# Editing an antibody Fv against a bacterial acyl carrier protein

Target, acyl carrier protein: MQVKIRTFITENMNSRYEEADFIDSDNFFELGYVNSLFAMKLVTFIESEFNIELDVEDIDINNFSSVDNIVELINKKKKDN

Starting Fv, with heavy chain (HC) and light chain (LC) each numbered sequentially: VH: QVQLVQSGAEVKKPGSSVKVSCKASGGTSDYAYDSWVRQAPGQGLEWMGWISTNTGKTNYAQKFQGRVIITADESSNTAYMELNSLKSEDTAVYYCAKDIFYLTLSGGSLNLDFTTIWGQGTMVTVSS VL: DIVLTQTPLSLPVSLGDQASISCRSSQSLLDKNGNNWLHWYLQKPGQSPKLLIYKASNRESGVPDRFSGSGSGTDFTLKISRVEAEDLGVYFCSQYDFGTKITFGAGTKLELK

Predicted complex (target, then binder):
Amino acid sequence: MQVKIRTFITENMNSRYEEADFIDSDNFFELGYVNSLFAMKLVTFIESEFNIELDVEDIDINNFSSVDNIVELINKKKKDN
Amino acid sequence: QVQLVQSGAEVKKPGSSVKVSCKASGGTSDYAYDSWVRQAPGQGLEWMGWISTNTGKTNYAQKFQGRVIITADESSNTAYMELNSLKSEDTAVYYCAKDIFYLTLSGGSLNLDFTTIWGQGTMVTVSS
Amino acid sequence: DIVLTQTPLSLPVSLGDQASISCRSSQSLLDKNGNNWLHWYLQKPGQSPKLLIYKASNRESGVPDRFSGSGSGTDFTLKISRVEAEDLGVYFCSQYDFGTKITFGAGTKLELK
Repeated sequence: MQVKIRTFITENMNSRYEEADFIDSDNFFELGYVNSLFAMKLVTFIESEFNIELDVEDIDINNFSSVDNIVELINKKKKDN
Repeated sequence: QVQLVQSGAEVKKPGSSVKVSCKASGGTSDYAYDSWVRQAPGQGLEWMGWISTNTGKTNYAQKFQGRVIITADESSNTAYMELNSLKSEDTAVYYCAKDIFYLTLSGGSLNLDFTTIWGQGTMVTVSS
Repeated sequence: DIVLTQTPLSLPVSLGDQASISCRSSQSLLDKNGNNWLHWYLQKPGQSPKLLIYKASNRESGVPDRFSGSGSGTDFTLKISRVEAEDLGVYFCSQYDFGTKITFGAGTKLELK
């Protein structure tokens, strides 16, 4: 799942930063790599790609700010085993 | 700017079915729910259900569960509502509404807002 | 399911009056982010409903500032500071947020005395 998320972020980054590296813990909103239009695309991608439903309380920048945080959110919305 | 245009008025006999269409035009791809709401003559608004434009999942009001089927065709930007086993009390104006959700970034926080666009309504009359 | 109770069901006014319409929810509509997921619509005769106020207090684009929404949790109010002829019709409150079921209040008819 990390690879799909990294690929999506890289494909939707501001073109000024297309050669920029980031690690899974980097906050890509604070780095300025993405904007609010990307945020809605990210929600759409996560729901459709991982077949999960988000609710209003999931829509928090702390859940979407890094690859690690997105992975944690996806795992939370999928049931524990 | 998104506009919703619904199919024309219908007259149906009890026990039959009706399928109303709702075509969206003039819009961009958004995160939305296509809702169906009906209004019997002189009565209030009654939500029937919606379909997610993103996931295709549906949610129906309990009153209509088992009688209503909501579908969407993304290639034609058209949603459909089918109501089965019609009765005289199903005589109403049927509206589609597109509930569009969007995010804004303000002060380091994501804010979830929405707007809604309604179709013109479709009169369905059920009589023998 | 969440039940919305509107009062009054009929509100006769004279033009220029202040009008106040109440909506009470059977459950809190306040989320952890401080948003109240309660909305107000106006339906004029022969027309589709139109959104006036979203998330309790935010006016939709093009809605005159004589309309204001307030309240939190379970108790909400729509006020019209000076009623004009174009404001006549039926007002509905509605509750929903991202991906939930929707409910409507029974409506309040704003009409001339």

All structures and effects described here come from a prediction model and may not reflect real binding.

## Step 1: HC Y31V, L103R, L110I and LC D31S

With these four edits, predicted binding dropped sharply. The model could not place the variant reliably, and the starting design remained the running best. HC Y31 had hydrogen-bonded to target E47, which valine's side chain cannot do. HC L103 had rested against target A39, M40 and I59, a nonpolar patch probably ill-suited to arginine, though no edit could be blamed individually.

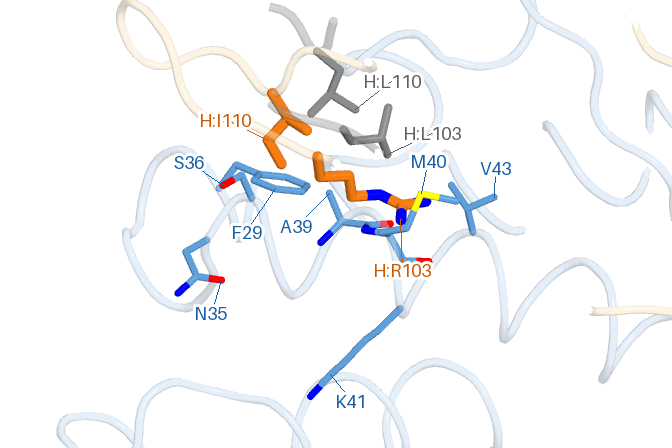
HC L103R and L110I laid onto the earlier design's pose near target A39, M40 and V43, with old side chains gray, new ones orange and target residues blue. Throughout, dashed lines are the polar contacts of just the one model drawn; the description keeps to bonds found in a majority of the models.

## Step 2: HC K57R and LC K32S, N33K, G99N

Together, these edits stabilized the modelled complex, and the variant became the running best. HC R57 preserved the salt bridge to target E53, while LC S32 replaced a salt bridge to target E57 with a hydrogen bond. LC K33 reached target D60 and hydrogen-bonded to the I59 backbone. LC N99, where glycine had made no lasting contact, hydrogen-bonded to target E47 and the L54 backbone. These added polar links plausibly contributed.

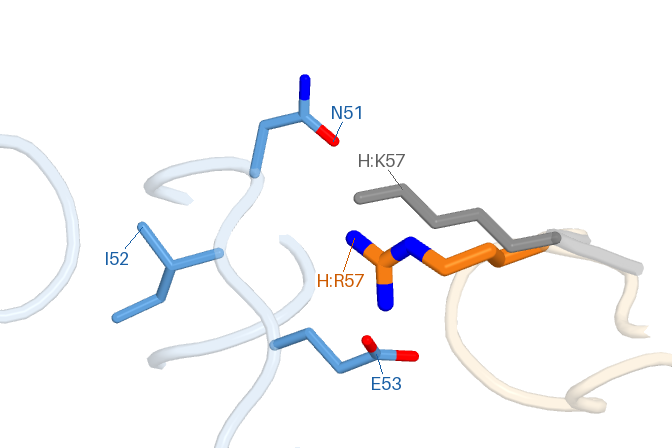
HC K57R beside target N51, I52 and E53.

## Step 3: HC N54G, Y102F and LC L30Q, K101G

For predicted binding, this set was strongly detrimental and was discarded. No dependable complex emerged. Of the four original residues, only HC N54 had engaged the target substantially, at T44 and S48. Removing its side chain may have mattered, as may the flexibility of two new glycines.

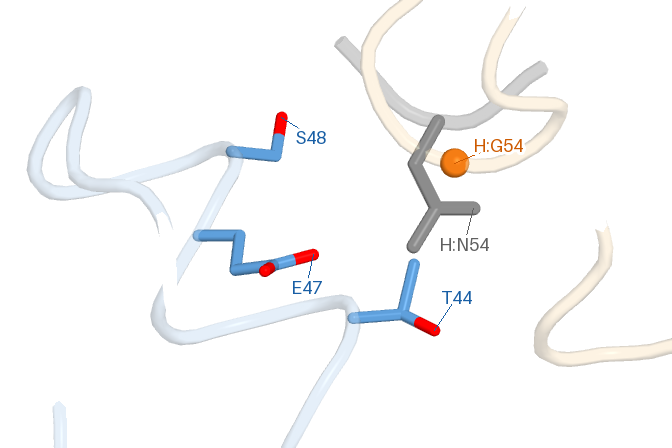
HC N54G beside target T44, E47 and S48.

## Step 4: HC Y31L, F101A, L103I, L105F

This variant and the running best were predicted to bind about equally, so the running best stayed. HC L31 kept contact with target M40 but lost T44 and E47. HC I103 held the nonpolar patch and added target V43, while HC F105 reached target F29 and I61. HC A101, like the phenylalanine, only grazed the target. Gains and losses may have cancelled.

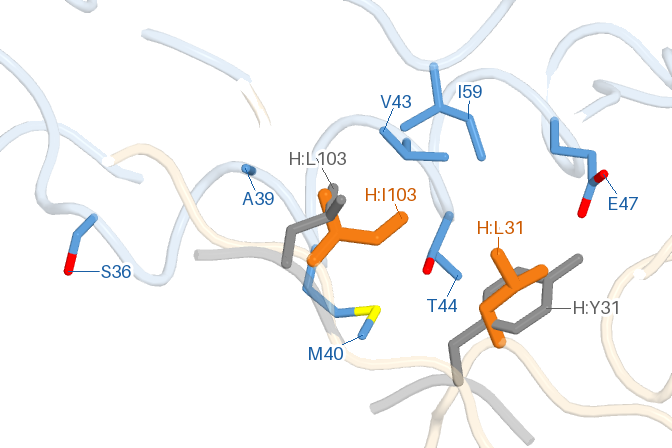
HC L103I and Y31L beside target A39, M40, V43, T44, E47 and I59.

## Step 5: HC L112Y

With HC L112Y alone, predicted binding fell steeply, and the edit was dropped. The leucine had sat against target I59, whereas the tyrosine variant could not be placed with confidence. A larger ring with a polar hydroxyl probably did not fit this nonpolar space.

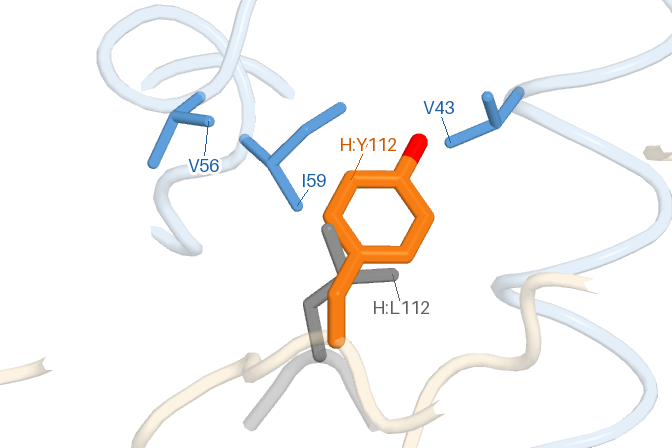
HC L112Y near target V43, V56 and I59.

## Step 6: HC L103F, G108V and LC W37M

These edits destabilized the modelled complex and were not kept. HC F103 retained target M40 and I59 but exchanged A39 for V43, and HC V108 remained marginal to the interface. LC M37 lost the contact that tryptophan had made with target V56, suggesting that the broad ring had been useful there.

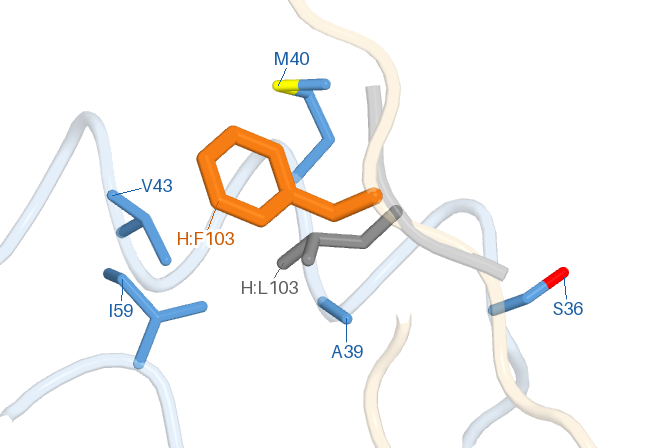
HC L103F beside target A39, M40, V43 and I59.

## Step 7: HC D99I

HC D99I was beneficial for predicted binding and joined the running best. Neither residue touched the target consistently, and contacts from HC L112 to target I59 and LC F98 to target D55 disappeared, so the contacts did not explain the gain. Isoleucine may have supported the CDR-H3 loop, or shedding a negative charge may have suited this acidic target.

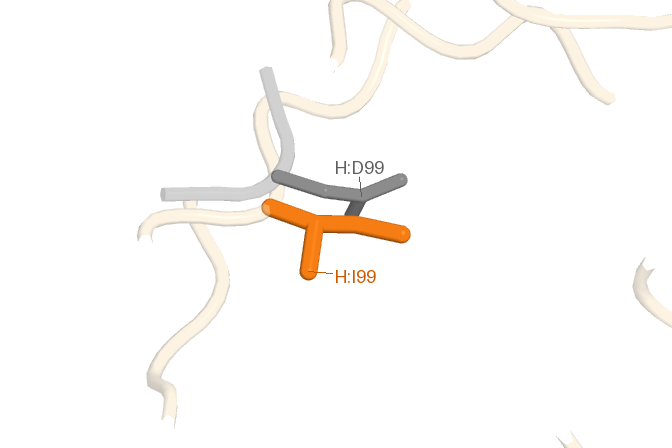
HC D99I, with no target residue close enough to be drawn.

## Step 8: HC Y31F, L110P and LC D31G, W37Y

This variant was predicted to bind far more weakly than the running best and was set aside. Its placement was uncertain. HC Y31F removed the hydroxyl available to target E47, and LC W37Y shrank the ring beside target V56. HC L110 had covered target A39, I61 and F64, and proline could have both shortened that reach and distorted the loop.

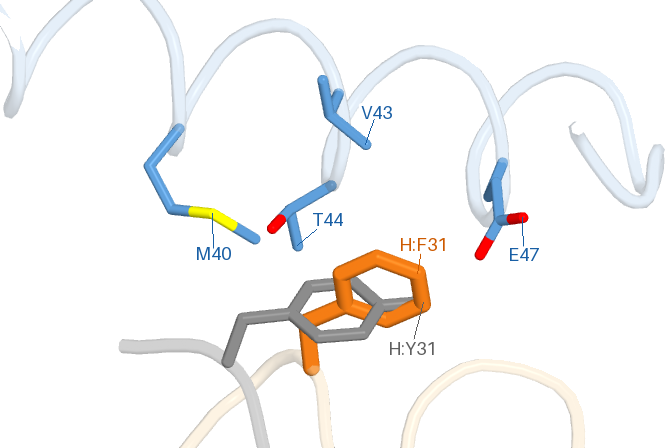
HC Y31F beside target M40, V43, T44 and E47.

## Step 9: LC D31Q

With LC D31Q, predicted binding held about steady, and the edit was not adopted. Aspartate had only brushed target V56 and E57, and glutamine only brushed E57. Any relief of charge repulsion may have been offset by LC K33 losing its packing against target D60.

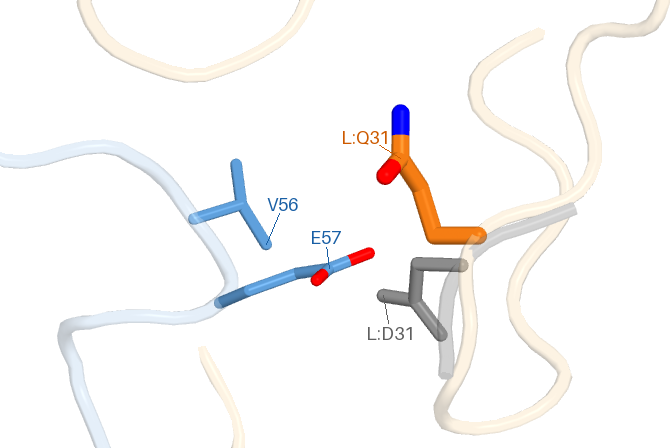
LC D31Q near target V56 and E57.

## Step 10: HC D30N, T53P and LC D97Q

This combination stabilized the modelled complex and became the running best. HC N30 and P53 made no lasting target contact, and LC Q97 lay against target V56 as aspartate had. HC R57 shifted from target E53 toward N51, and HC N54 gained packing on target E47 while HC Y31 lost its hydrogen bond there. Removing two negative charges may have helped, as may proline stiffening CDR-H2.

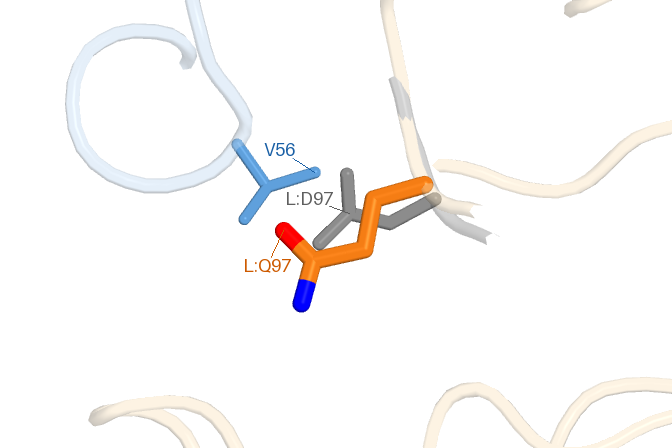
LC D97Q beside target V56.

## Step 11: HC W50N

HC W50N was detrimental to predicted binding and was left out. Tryptophan had only skimmed target E53, and asparagine made no steady contact. HC R57 lost its hydrogen bonds to target N51, while HC Y31 regained one to target E47. The large ring may have braced neighbouring binder residues.

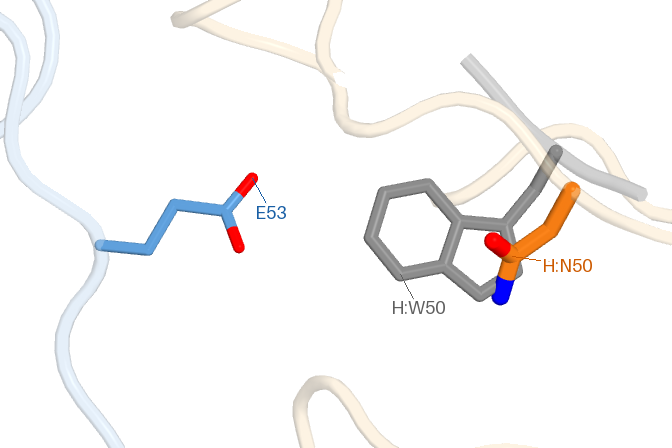
HC W50N near target E53.

## Step 12: HC S52G, T55R and LC F98Y

This variant was predicted to bind more weakly than the running best, which stayed. LC Y98 added a hydrogen bond to target E47 but traded V43 for M40. HC R55 left target E47 for S48 and N51, and HC G52 had no steady contact. Elsewhere, HC L110 lost target A39. The new polar contacts apparently did not make up for the rearrangement.

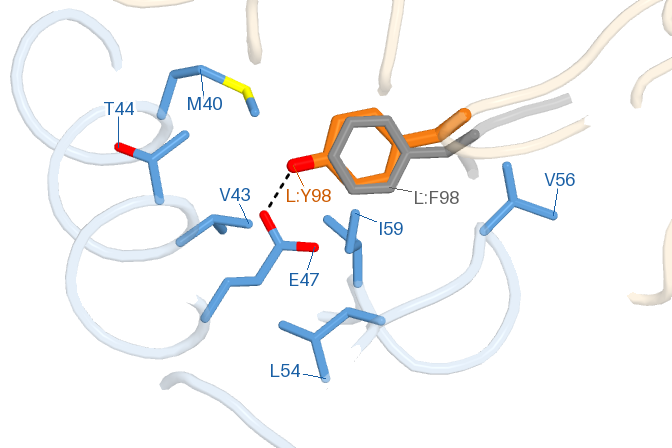
LC F98Y among target M40, V43, E47, L54 and I59.

## Step 13: HC N54E, T55P, L103D, G108L

With these edits, predicted binding dropped sharply, and none was kept. HC D103 retained only target A39, losing M40 and I59. HC E54 lost the hydrogen bond to target E47, and HC P55 moved from E47 to S48. HC L108 stayed peripheral. Acids probably suited neither the nonpolar patch nor the neighbourhood of a target glutamate.

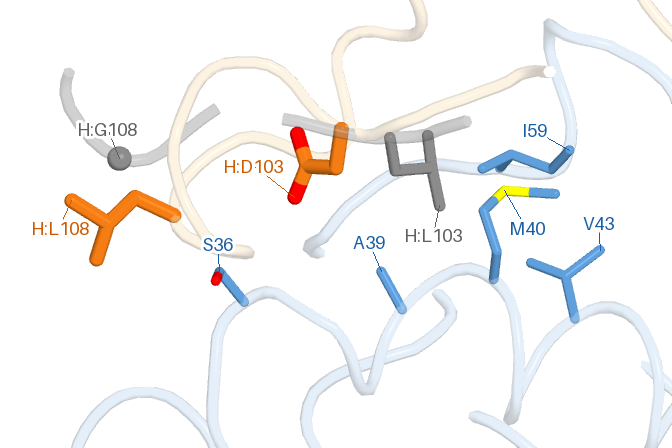
HC L103D and G108L near target A39, M40, V43 and I59.

## Step 14: HC S29D, N54G and LC S32K, Q97R

These edits destabilized the modelled complex and were discarded. LC R97 formed a salt bridge with target D55, but LC K32 lost one of serine's hydrogen bonds to target E57. HC G54 gave up asparagine's hold on target T44 and E47, and HC D29 added an acid without a contact. Those costs may have outweighed the salt bridge.

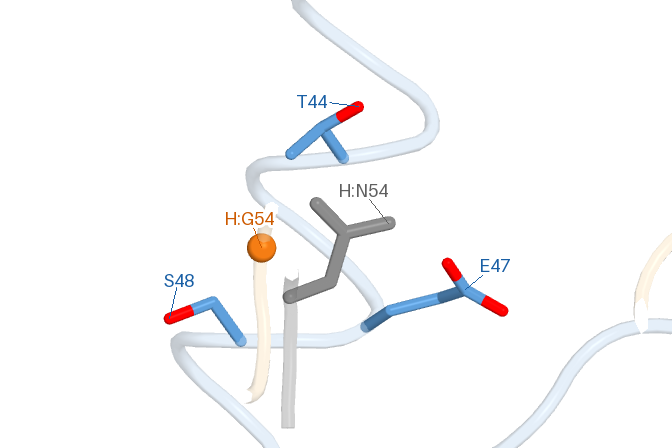
HC N54G beside target T44, E47 and S48.

## Step 15: HC Y33W, L105V and LC W37K

For predicted binding, this trio was strongly detrimental and was not retained. HC V105 gained packing against target F29 and S36, but HC W33 made no steady contact and HC N54 lost target E47. LC K37 no longer reached target V56, and a charged chain was probably a poor substitute for tryptophan there.

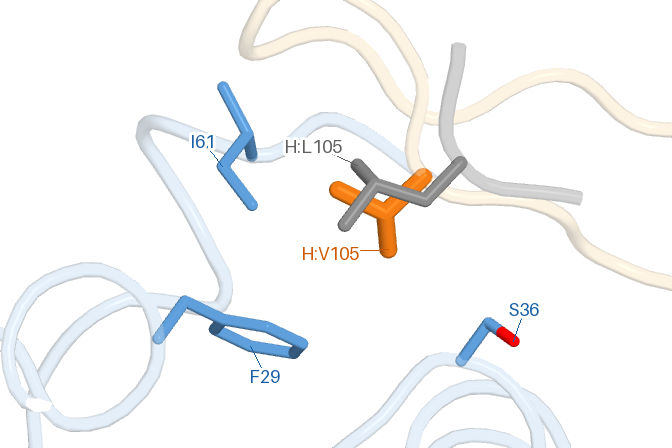
HC L105V near target F29, S36 and I61.

## Step 16: LC K101R

The LC K101R variant and the running best were predicted to bind about the same, so the edit was not taken up. Neither side chain had a lasting target contact, and the charge was unchanged.

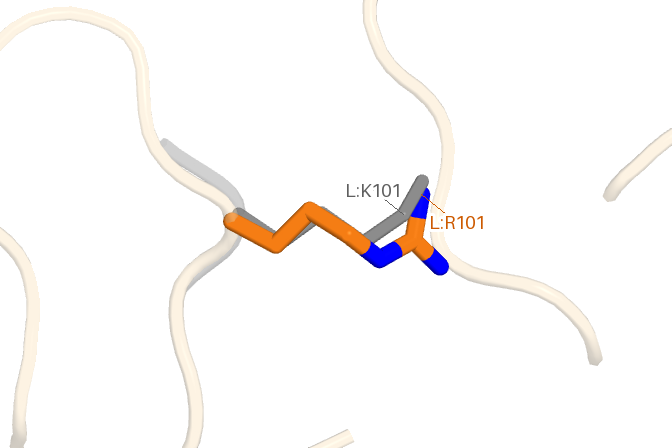
LC K101R, with no target residue close enough to be drawn.

## Final design and the target's preferences

The best design overall came from step 10 and carried HC D30N, T53P, K57R and D99I with LC K32S, N33K, D97Q and G99N. It had a confidently modelled interface and was predicted to bind far better than the start.

Final sequence: VH: QVQLVQSGAEVKKPGSSVKVSCKASGGTSNYAYDSWVRQAPGQGLEWMGWISPNTGRTNYAQKFQGRVIITADESSNTAYMELNSLKSEDTAVYYCAKIIFYLTLSGGSLNLDFTTIWGQGTMVTVSS VL: DIVLTQTPLSLPVSLGDQASISCRSSQSLLDSKGNNWLHWYLQKPGQSPKLLIYKASNRESGVPDRFSGSGSGTDFTLKISRVEAEDLGVYFCSQYQFNTKITFGAGTKLELK

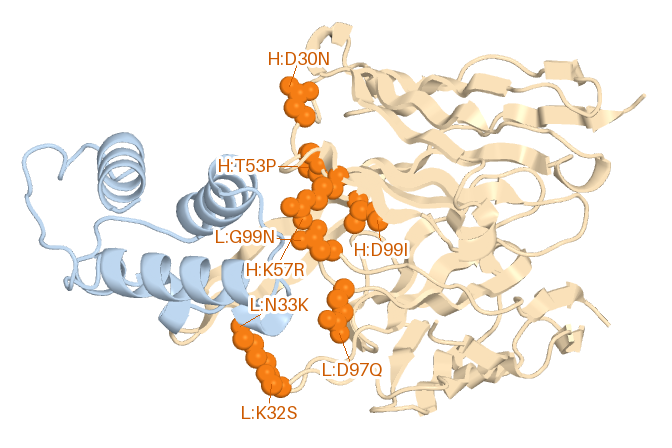
The final complex, with the target pale blue, the binder pale orange and side chains that differ from the start as orange spheres.

The predictions favored nonpolar side chains over the target's hydrophobic surface: HC L103 on A39, M40 and I59, HC L110 on A39, I61 and F64, LC F98 on V43, L54 and I59, and LC W37 on V56. Around that surface they favored hydrogen-bond donors: HC N54 and LC N99 for target E47, HC R57 for target N51, LC S32 for target E57, and LC K33, which also formed a salt bridge, for target D60.

Removing acids accompanied two predicted gains, although neutralizing LC D31 made little difference. Single edits favored isoleucine at HC 99 and argued against tyrosine at HC 112 or asparagine in place of HC W50. Evidence from combined edits, which was less certain, argued against charging HC 103 and against replacing HC N54, HC L110 or LC W37.